The target is an N-acetyltransferase domain-containing protein from Aeromonas, possibly just one domain of it: MQIRPFTPADTEAVLAIWLEASLQAHHFIEPAYWHANLAPMREIYLPAADSQVICRNEQVLGFYSLHEGALAALFVAPAQQGKGLGKALLEHAKGQLPTLRLQVYQQNRTACDFYRAQGFQVAADAVDPHTGCAEWVMVWPAQA

The starting binder is a nanobody of 112 residues: EVQLVESGGGLVQAGGSLRLSCVASGIDISSNLTAWYRQPPGNERDWVATIGRGRRYYADSVKGRFTVSRDNAKNTLYLQMNSLEPEDTATYYCWDMKNNIWGQGTLVTVSS

Computed backbone of the complex, before any changes:
């Protein structure tokens, strides 16, 4: 199991993970939304982000992206979830910046619980202007 | 040598049914996200349905009328289209997400 920098050769694997994980975790948002965002992900967001992939035997199993000081994405392939890969990716991200900020849909209870368990705390409410869904702004580290 | 080939398109009256097939060669689609898109005449390609490892997703315009399925032994993706409407007229394309590969399309024309 290895975490390494994202390269353009990883693009389609990362998009497959992002799409499948988003469809599964965000069933409260229309699937068409996630399909419509494949092109922006490929063409704008991934090229603009600092991303790392977690691999086993050259197979990409998950990734995270940093953009402008925020954790913009953290995804693990659904078949590989619950095996500590998300925690490993997040610990790697924590090593890159003294603080992390993210936004997570309030309806994604599993992700909210995961981030709380990893030392994040809610700092504010927000609304995703693209989906209209409520989010929490979470920050790490939590205040003692 | 990787190829997706669609078939089963044709002319059908409104209210009718068609079943589209997409045969994959050179890749194994059995565990991939694979999807159907369609391109109405003069318009952009629109997403229709996706199948993954046991989950199926549909655009609102086709829910309840279309069913996506996959036969892994035949390496084939299907789209069963029922209660067809003239607005379903389009060229239908098969897509494999992992490899970002498209078929050549099969034309479906729904007459009123």
């Amino acid at each position: 199991m290895q975490i390494r920098p994202f390269t353009p050769a990883d693009t389609e694997a990362v998009l497959a993970i992002w799409l499948e994980a988003s469809l599964q975790a965000h069933h409260f948002i229309e699937p068409a939304y996630w399909h419509a965002n494949l092109a922006p992900m490929r063409e704008i967001y991934l090229p603009a982000a600092d991303s790392q992939v977690i691999c086993r035997n050259e197979q990409v199993l998950g990734f995270y992206s940093l953009h402008e000081g925020a954790l913009a994405a953290l995804f693990v392939a659904p078949a590989q979830q619950g095996k500590g890969l998300g925690k490993a990716l997040l610990e790697h991200a924590k090593g890159q910046l003294p603080t992390l900020r993210l936004q997570v849909y309030q309806q994604n209870r599993t992700a909210c619980d995961f981030y709380r368990a990893q030392g994040f705390q809610v700092a504010a409410d927000a609304v995703d202007p693209h989906t209209g869904c409520a989010e929490w702004v979470m920050v790490w580290p939590a205040q003692a | 040598e990787v190829q997706l080939v669609e078939s089963g398109g044709g002319l059908v009256q409104a209210g009718g049914s068609l079943r589209l097939s997409c045969v994959a060669s050179g890749i194994d689609i059995s565990s991939n996200l694979t999807a159907w898109y369609r391109q109405p005449p003069g318009n952009e390609r629109d997403w229709v349905a996706t199948i993954g490892r046991g989950r199926r997703y549909y655009a609102d315009s086709v829910k309840g009328r279309f069913t996506v399925s996959r036969d892994n032994a035949k390496n084939t993706l299907y789209l069963q289209m029922n209660s067809l409407e003239p607005e379903d007229t389009a060229t239908y394309y098969c897509w494999d997400m992992k490899n970002n590969i498209w078929g050549q399309g099969t034309l479906v024309t729904v007459s009123s």

The site is mostly helical, running from target Glu12 to Arg42. It offers a hydrophobic patch of Leu15, Ala16, Leu19, Leu23 and Leu38, along with Pro31, Ala32, His35 and the acidic Glu12, Glu20 and Glu30. Residues are numbered sequentially along each chain, not by an antibody scheme.

The nanobody meets this surface with Leu33 in CDR1, with Thr50, Arg53, Arg55 and Tyr57 in CDR2, and with Trp95, Met97 and Asn100 in CDR3, joined by framework Trp47. Every structure here, and every verdict on whether a mutation helps or hurts, is computed rather than measured. Each step starts from the working design, meaning the best one so far.

Step 1, Tyr57His/Lys98Arg/Asn100Gln, is predicted to impair binding severely. In the working design, Tyr57 rests against target Leu23 and Pro31, while Asn100 contacts target Glu12 and Lys98 only grazes it. The variant cannot be placed on the target with confidence, so there are no new contacts to read and no way to single out one mutation.

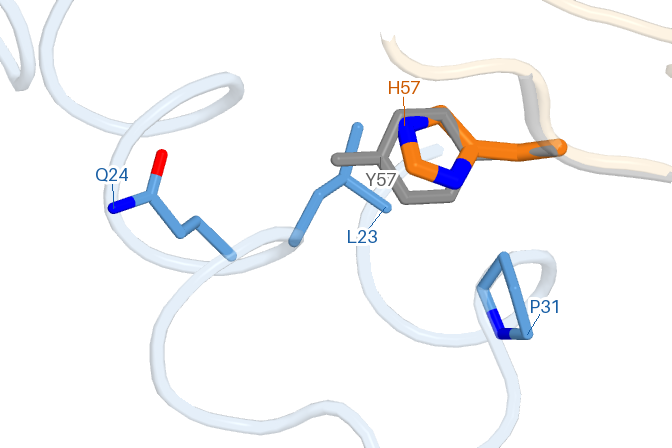
Tyr57His overlaid on the earlier pose near target Leu23, Gln24 and Pro31, with the old side chain in gray, the new one in orange and target residues in blue. Here and below, any dashes link polar atoms that lie close in one sampled model; only those that persist from model to model count as bonds in the text.

Step 2 makes Arg55Tyr, which comes out far behind in the prediction. Arg55 lies against target Gln24, and the tyrosine variant has no dependable docking position. A rigid aromatic ring may fit this part of CDR2 poorly, though the contacts cannot confirm that.

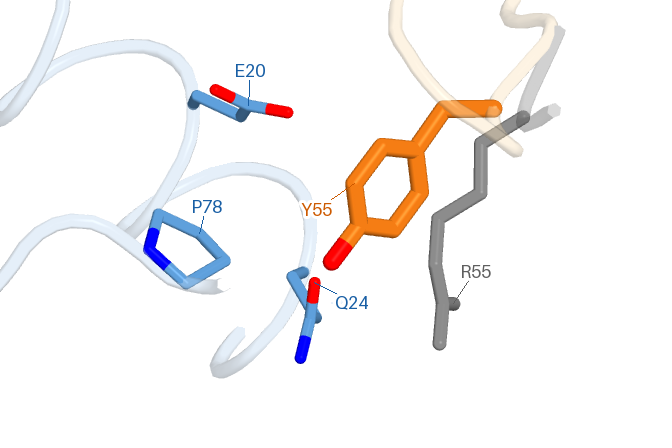
Arg55Tyr overlaid on the earlier pose, with target Glu20, Gln24 and Pro78.

With Thr50Phe/Tyr57Leu/Asn100Leu in step 3, the nanobody is much less likely to bind, by the model. Thr50 hydrogen-bonds to target His35, which a phenylalanine side chain cannot do. The leucines also alter the surfaces facing target Leu23, Pro31 and Glu12. No reliable complex emerges, and any of the three could be responsible.

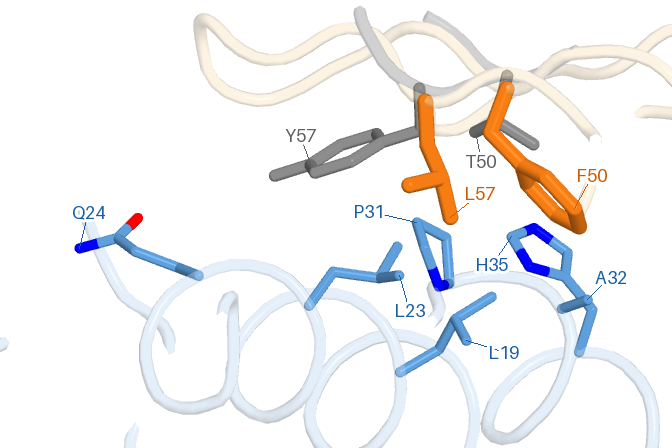
Tyr57Leu and Thr50Phe on the earlier pose, among target Leu19, Leu23, Gln24, Pro31, Ala32 and His35.

Leu33Lys/Thr50Leu/Tyr57Phe, step 4, is expected to hurt badly. Leu33 sits against target Leu19 and Glu20, so lysine would bring a charge next to a hydrophobic side chain. The other two mutations remove hydroxyls, including the one facing target His35. The variant's placement is uncertain, and these possible costs cannot be separated.

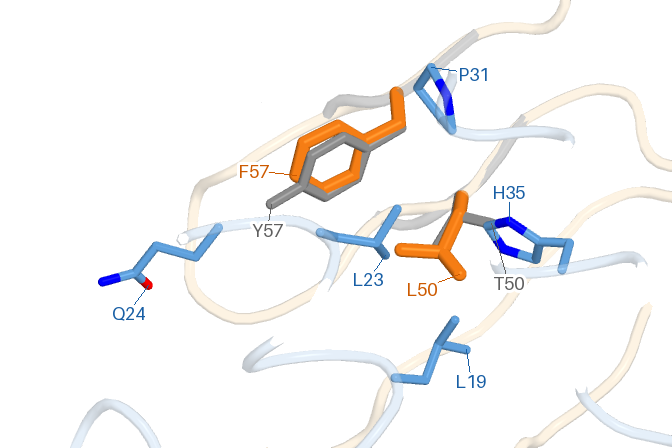
Tyr57Phe and Thr50Leu on the earlier pose, with target Leu19, Leu23, Gln24, Pro31 and His35.

Step 5 tries Leu33Arg alone, and it is predicted to be strongly deleterious. Arginine might look like a good partner for target Glu20, but the model finds no convincing way to dock the variant. Together with the lysine result, this suggests that position 33 needs a compact hydrophobic group against target Leu19 more than a complementary charge.

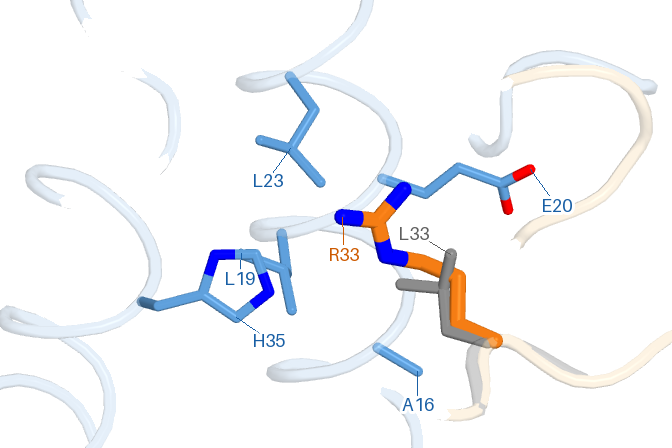
Leu33Arg overlaid on the earlier pose, beside target Ala16, Leu19, Glu20, Leu23 and His35.

In step 6, Arg55Asn comes out behind in the prediction. Arginine's contact with target Gln24 gives way to a complex too uncertain to interpret. The smaller, polar asparagine costs less than tyrosine does, but the contacts do not say why.

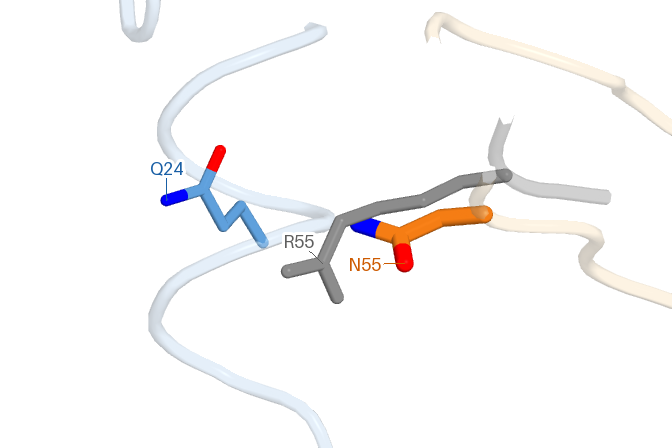
Arg55Asn shown with target Gln24.

Asn100Ala, in step 7, is predicted to impair binding sharply. Asn100 lies against target Glu12, and once it is trimmed to a methyl group the nanobody has no well-defined position. Because this mutation comes alone, it points to the asparagine itself, whose polar amide plausibly suits an acidic neighbor.

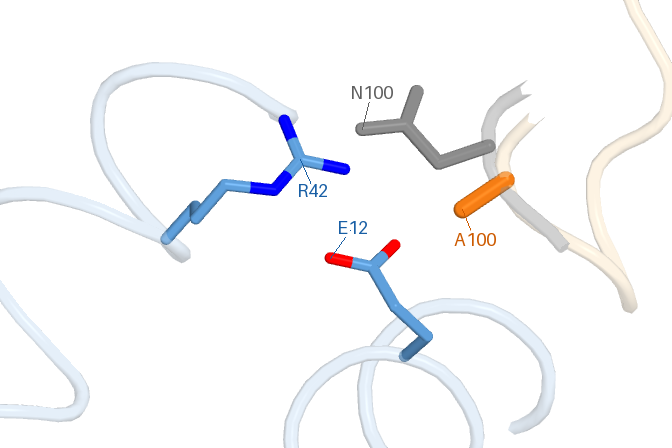
Asn100Ala shown with target Glu12 and Arg42.

Step 8 brings Lys98His/Asn100Lys, and the model makes this variant far less likely to bind. Both original residues are near target Glu12, with Asn100 making the fuller contact. Lysine at 100 could in principle pair with that glutamate, but no trustworthy complex supports the idea. The starting sequence remains the working design.

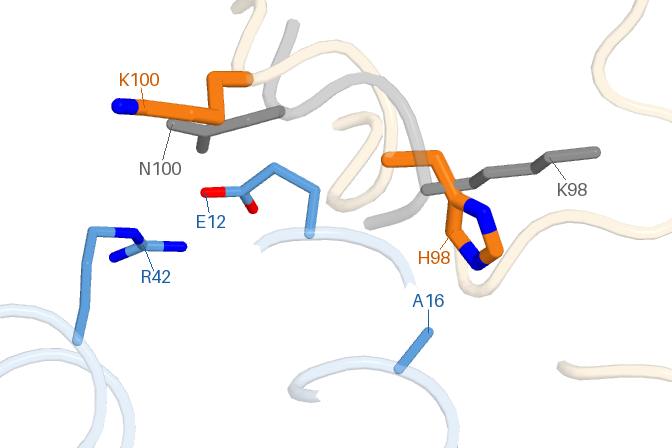
Asn100Lys and Lys98His, with target Glu12, Ala16 and Arg42.

Step 9, Leu33Ile/Met97Leu/Lys98Gln, is predicted to improve binding greatly. Where Leu33 touched target Leu19 and Glu20, Ile33 touches Ala16 and Leu19. Leu97 keeps methionine's contacts with target Leu15, Ala16, Leu19 and Leu38. Gln98 settles against target Ala16, whereas lysine only brushed Glu12.

All three now meet the same part of the target helix. Branched hydrophobic side chains may fit it snugly, and leucine has less flexibility to lose than methionine. The credit belongs to the set, and all three mutations enter the working design.

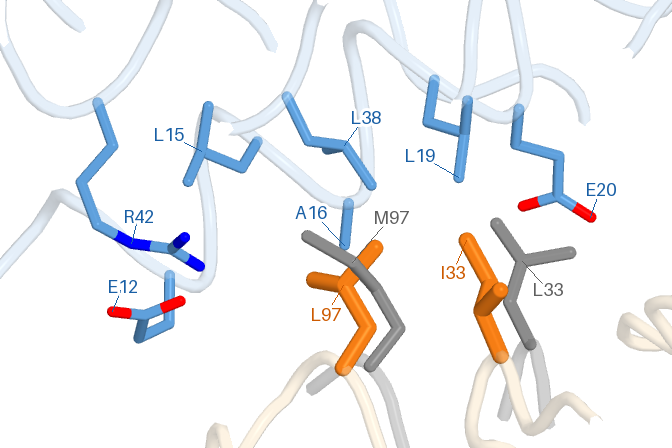
Met97Leu and Leu33Ile, with target Glu12, Leu15, Ala16, Leu19, Glu20, Leu38 and Arg42.

Gly52Thr, step 10, is expected to help. Glycine hardly reaches target Glu20, while threonine rests against it. The likely gain is a small polar side chain filling unused space beside the acid. Thr52 is carried forward.

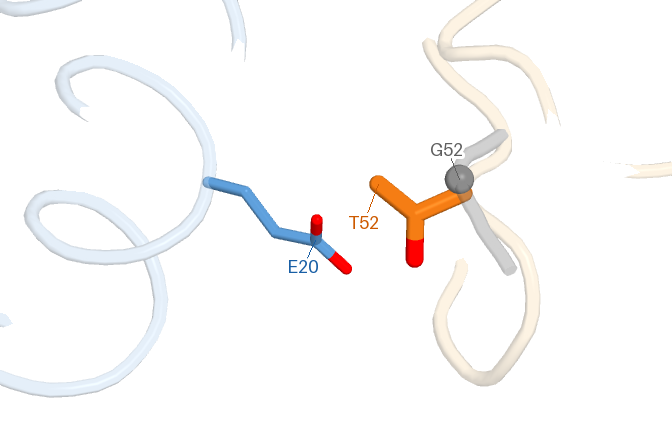
Gly52Thr shown with target Glu20.

In step 11, Arg55Lys/Asn100Arg is predicted to be deleterious. Arg100 keeps the contact with target Glu12 and adds a salt bridge to it, but also presses against target Arg42, bringing two positive charges together. Lys55 retains only a faint touch on target Gln24, and binder Leu97 loses its contact with target Leu19. Repulsion and looser packing may outweigh the new salt bridge, and neither mutation is kept.

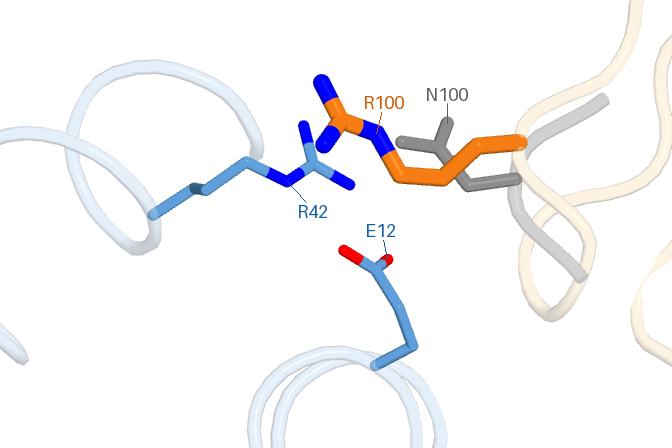
Asn100Arg shown with target Glu12 and Arg42.

Step 12 makes Arg53Pro/Arg55Gly, which comes out ahead in the prediction. Arg53 formed a salt bridge with target Glu20 in the starting design but by now has no stable contact, and Pro53 just skims that glutamate. Gly55 gives up the contact with target Gln24.

The gains appear at neighboring binder residues, where Thr52 and the backbone of Gly54 both form hydrogen bonds to target Glu20. Proline restricts the backbone and glycine permits unusual turns, so together they may reshape the loop around the acid. Both join the working design, showing that the Gln24 contact is dispensable in this setting.

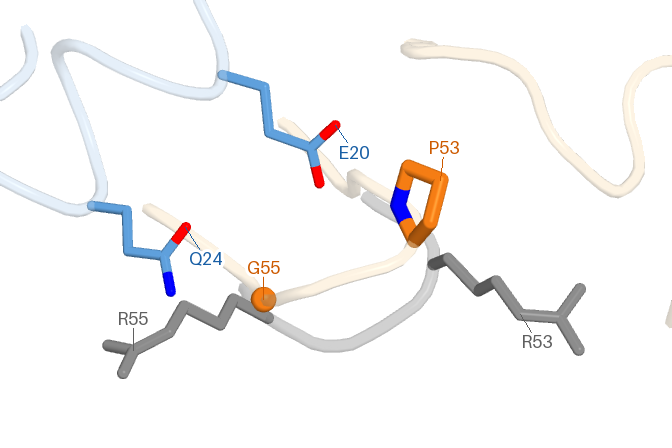
Arg53Pro and Arg55Gly, with target Glu20 and Gln24.

Gly54Leu/Arg56Thr/Gln98Arg, step 13, is expected to hurt a great deal. Leu54 lies against target Glu20 and Pro78, but the backbone hydrogen bond to Glu20 is gone. Arg98 trades glutamine's contact with target Ala16 for glancing ones with Glu12 and Ala13. Position 56 has no lasting contact before or after. Either lost interaction could explain the drop, and the working design stands.

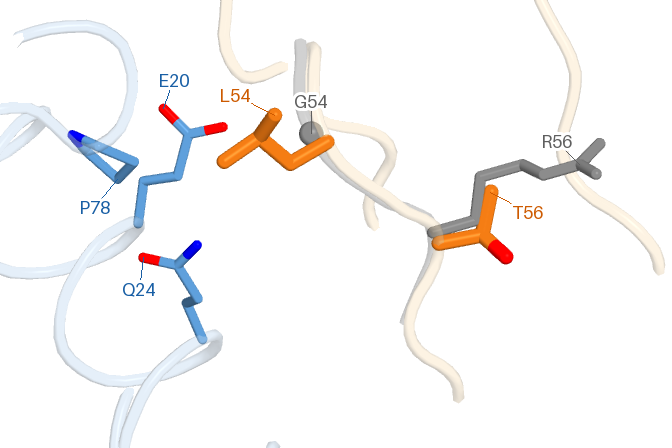
Gly54Leu and Arg56Thr, with target Glu20, Gln24 and Pro78.

After Tyr57Gln in step 14, the nanobody is much less likely to bind, by the model. Glutamine still reaches target Leu23 and Pro31, and binder Leu97 regains a contact with target Leu38 that had lapsed. However, target Glu20 loses both its hydrogen bond from binder Thr52 and the contact that Ile33 makes in the working design. The broad tyrosine ring probably covers its hydrophobic partners better and may help hold the loops in register, so it stays.

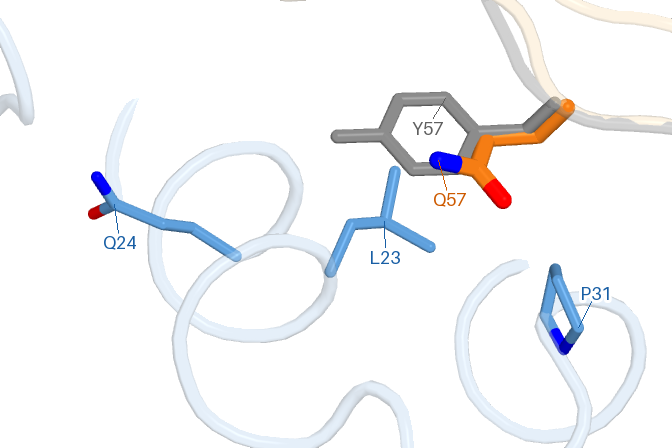
Tyr57Gln shown with target Leu23, Gln24 and Pro31.

Step 15, Thr50Leu/Leu97Trp/Asn100Arg, falls far behind in the prediction. Leucine cannot supply Thr50's hydrogen bond to target His35. Tryptophan may be too large for the place Leu97 holds against target Leu15, Ala16 and Leu19, and arginine again replaces the asparagine beside target Glu12. With no credible docked structure, these remain guesses.

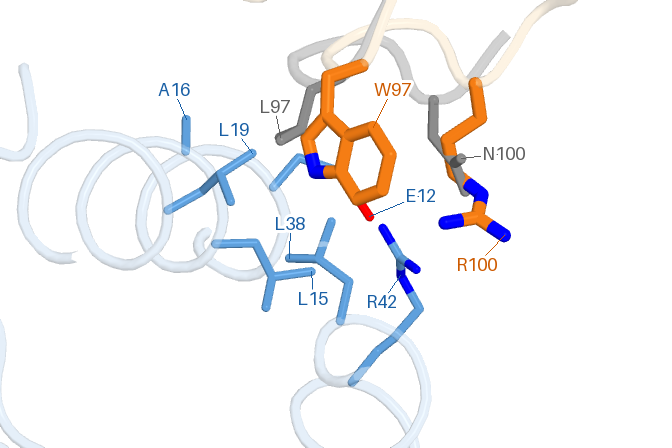
Leu97Trp and Asn100Arg, with target Glu12, Leu15, Ala16, Leu19, Leu38 and Arg42.

The best design overall is the one from step 12, carrying Leu33Ile/Gly52Thr/Arg53Pro/Arg55Gly/Met97Leu/Lys98Gln. It comes out far ahead of the start in the prediction, and its interface is modelled with confidence.

Its sequence is: EVQLVESGGGLVQAGGSLRLSCVASGIDISSNITAWYRQPPGNERDWVATITPGGRYYADSVKGRFTVSRDNAKNTLYLQMNSLEPEDTATYYCWDLQNNIWGQGTLVTVSS

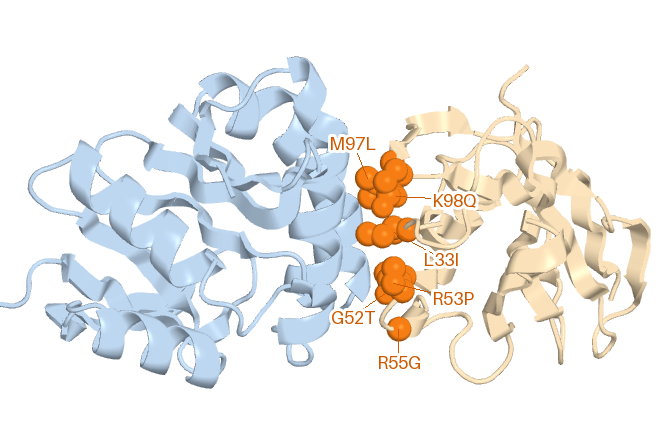
The whole final complex, with the target in pale blue, the binder in pale orange and the side chains that differ from the start as orange spheres.

For this target, the predictions favor medium-sized, branched hydrophobic side chains on the patch around target Ala16 and Leu19. Binder Ile33 and Leu97 fill that role, with a neutral Gln98 alongside. They also favor keeping Tyr57 over target Leu23 and Pro31. Binder Trp47 on target Pro31, Ala32 and His35, and Trp95 on target Leu38, complete the packing, though neither was varied.

At the polar residues, the predictions prefer small polar partners. Target Glu20 takes hydrogen bonds from binder Thr52 and the Gly54 backbone, in a loop containing Pro53 and Gly55, and target Glu12 suits binder Asn100. Target His35 keeps its hydrogen bond with binder Thr50, although that position was only changed alongside others.

The predictions argue against adding positive charge at binder positions 33 or 100 just because a glutamate is near, and against tyrosine or asparagine at 55. Less certainly, they disfavor extra bulk at 50, 54 and 97. In these models, close fit and well-placed hydrogen bonds count for more than charge pairing.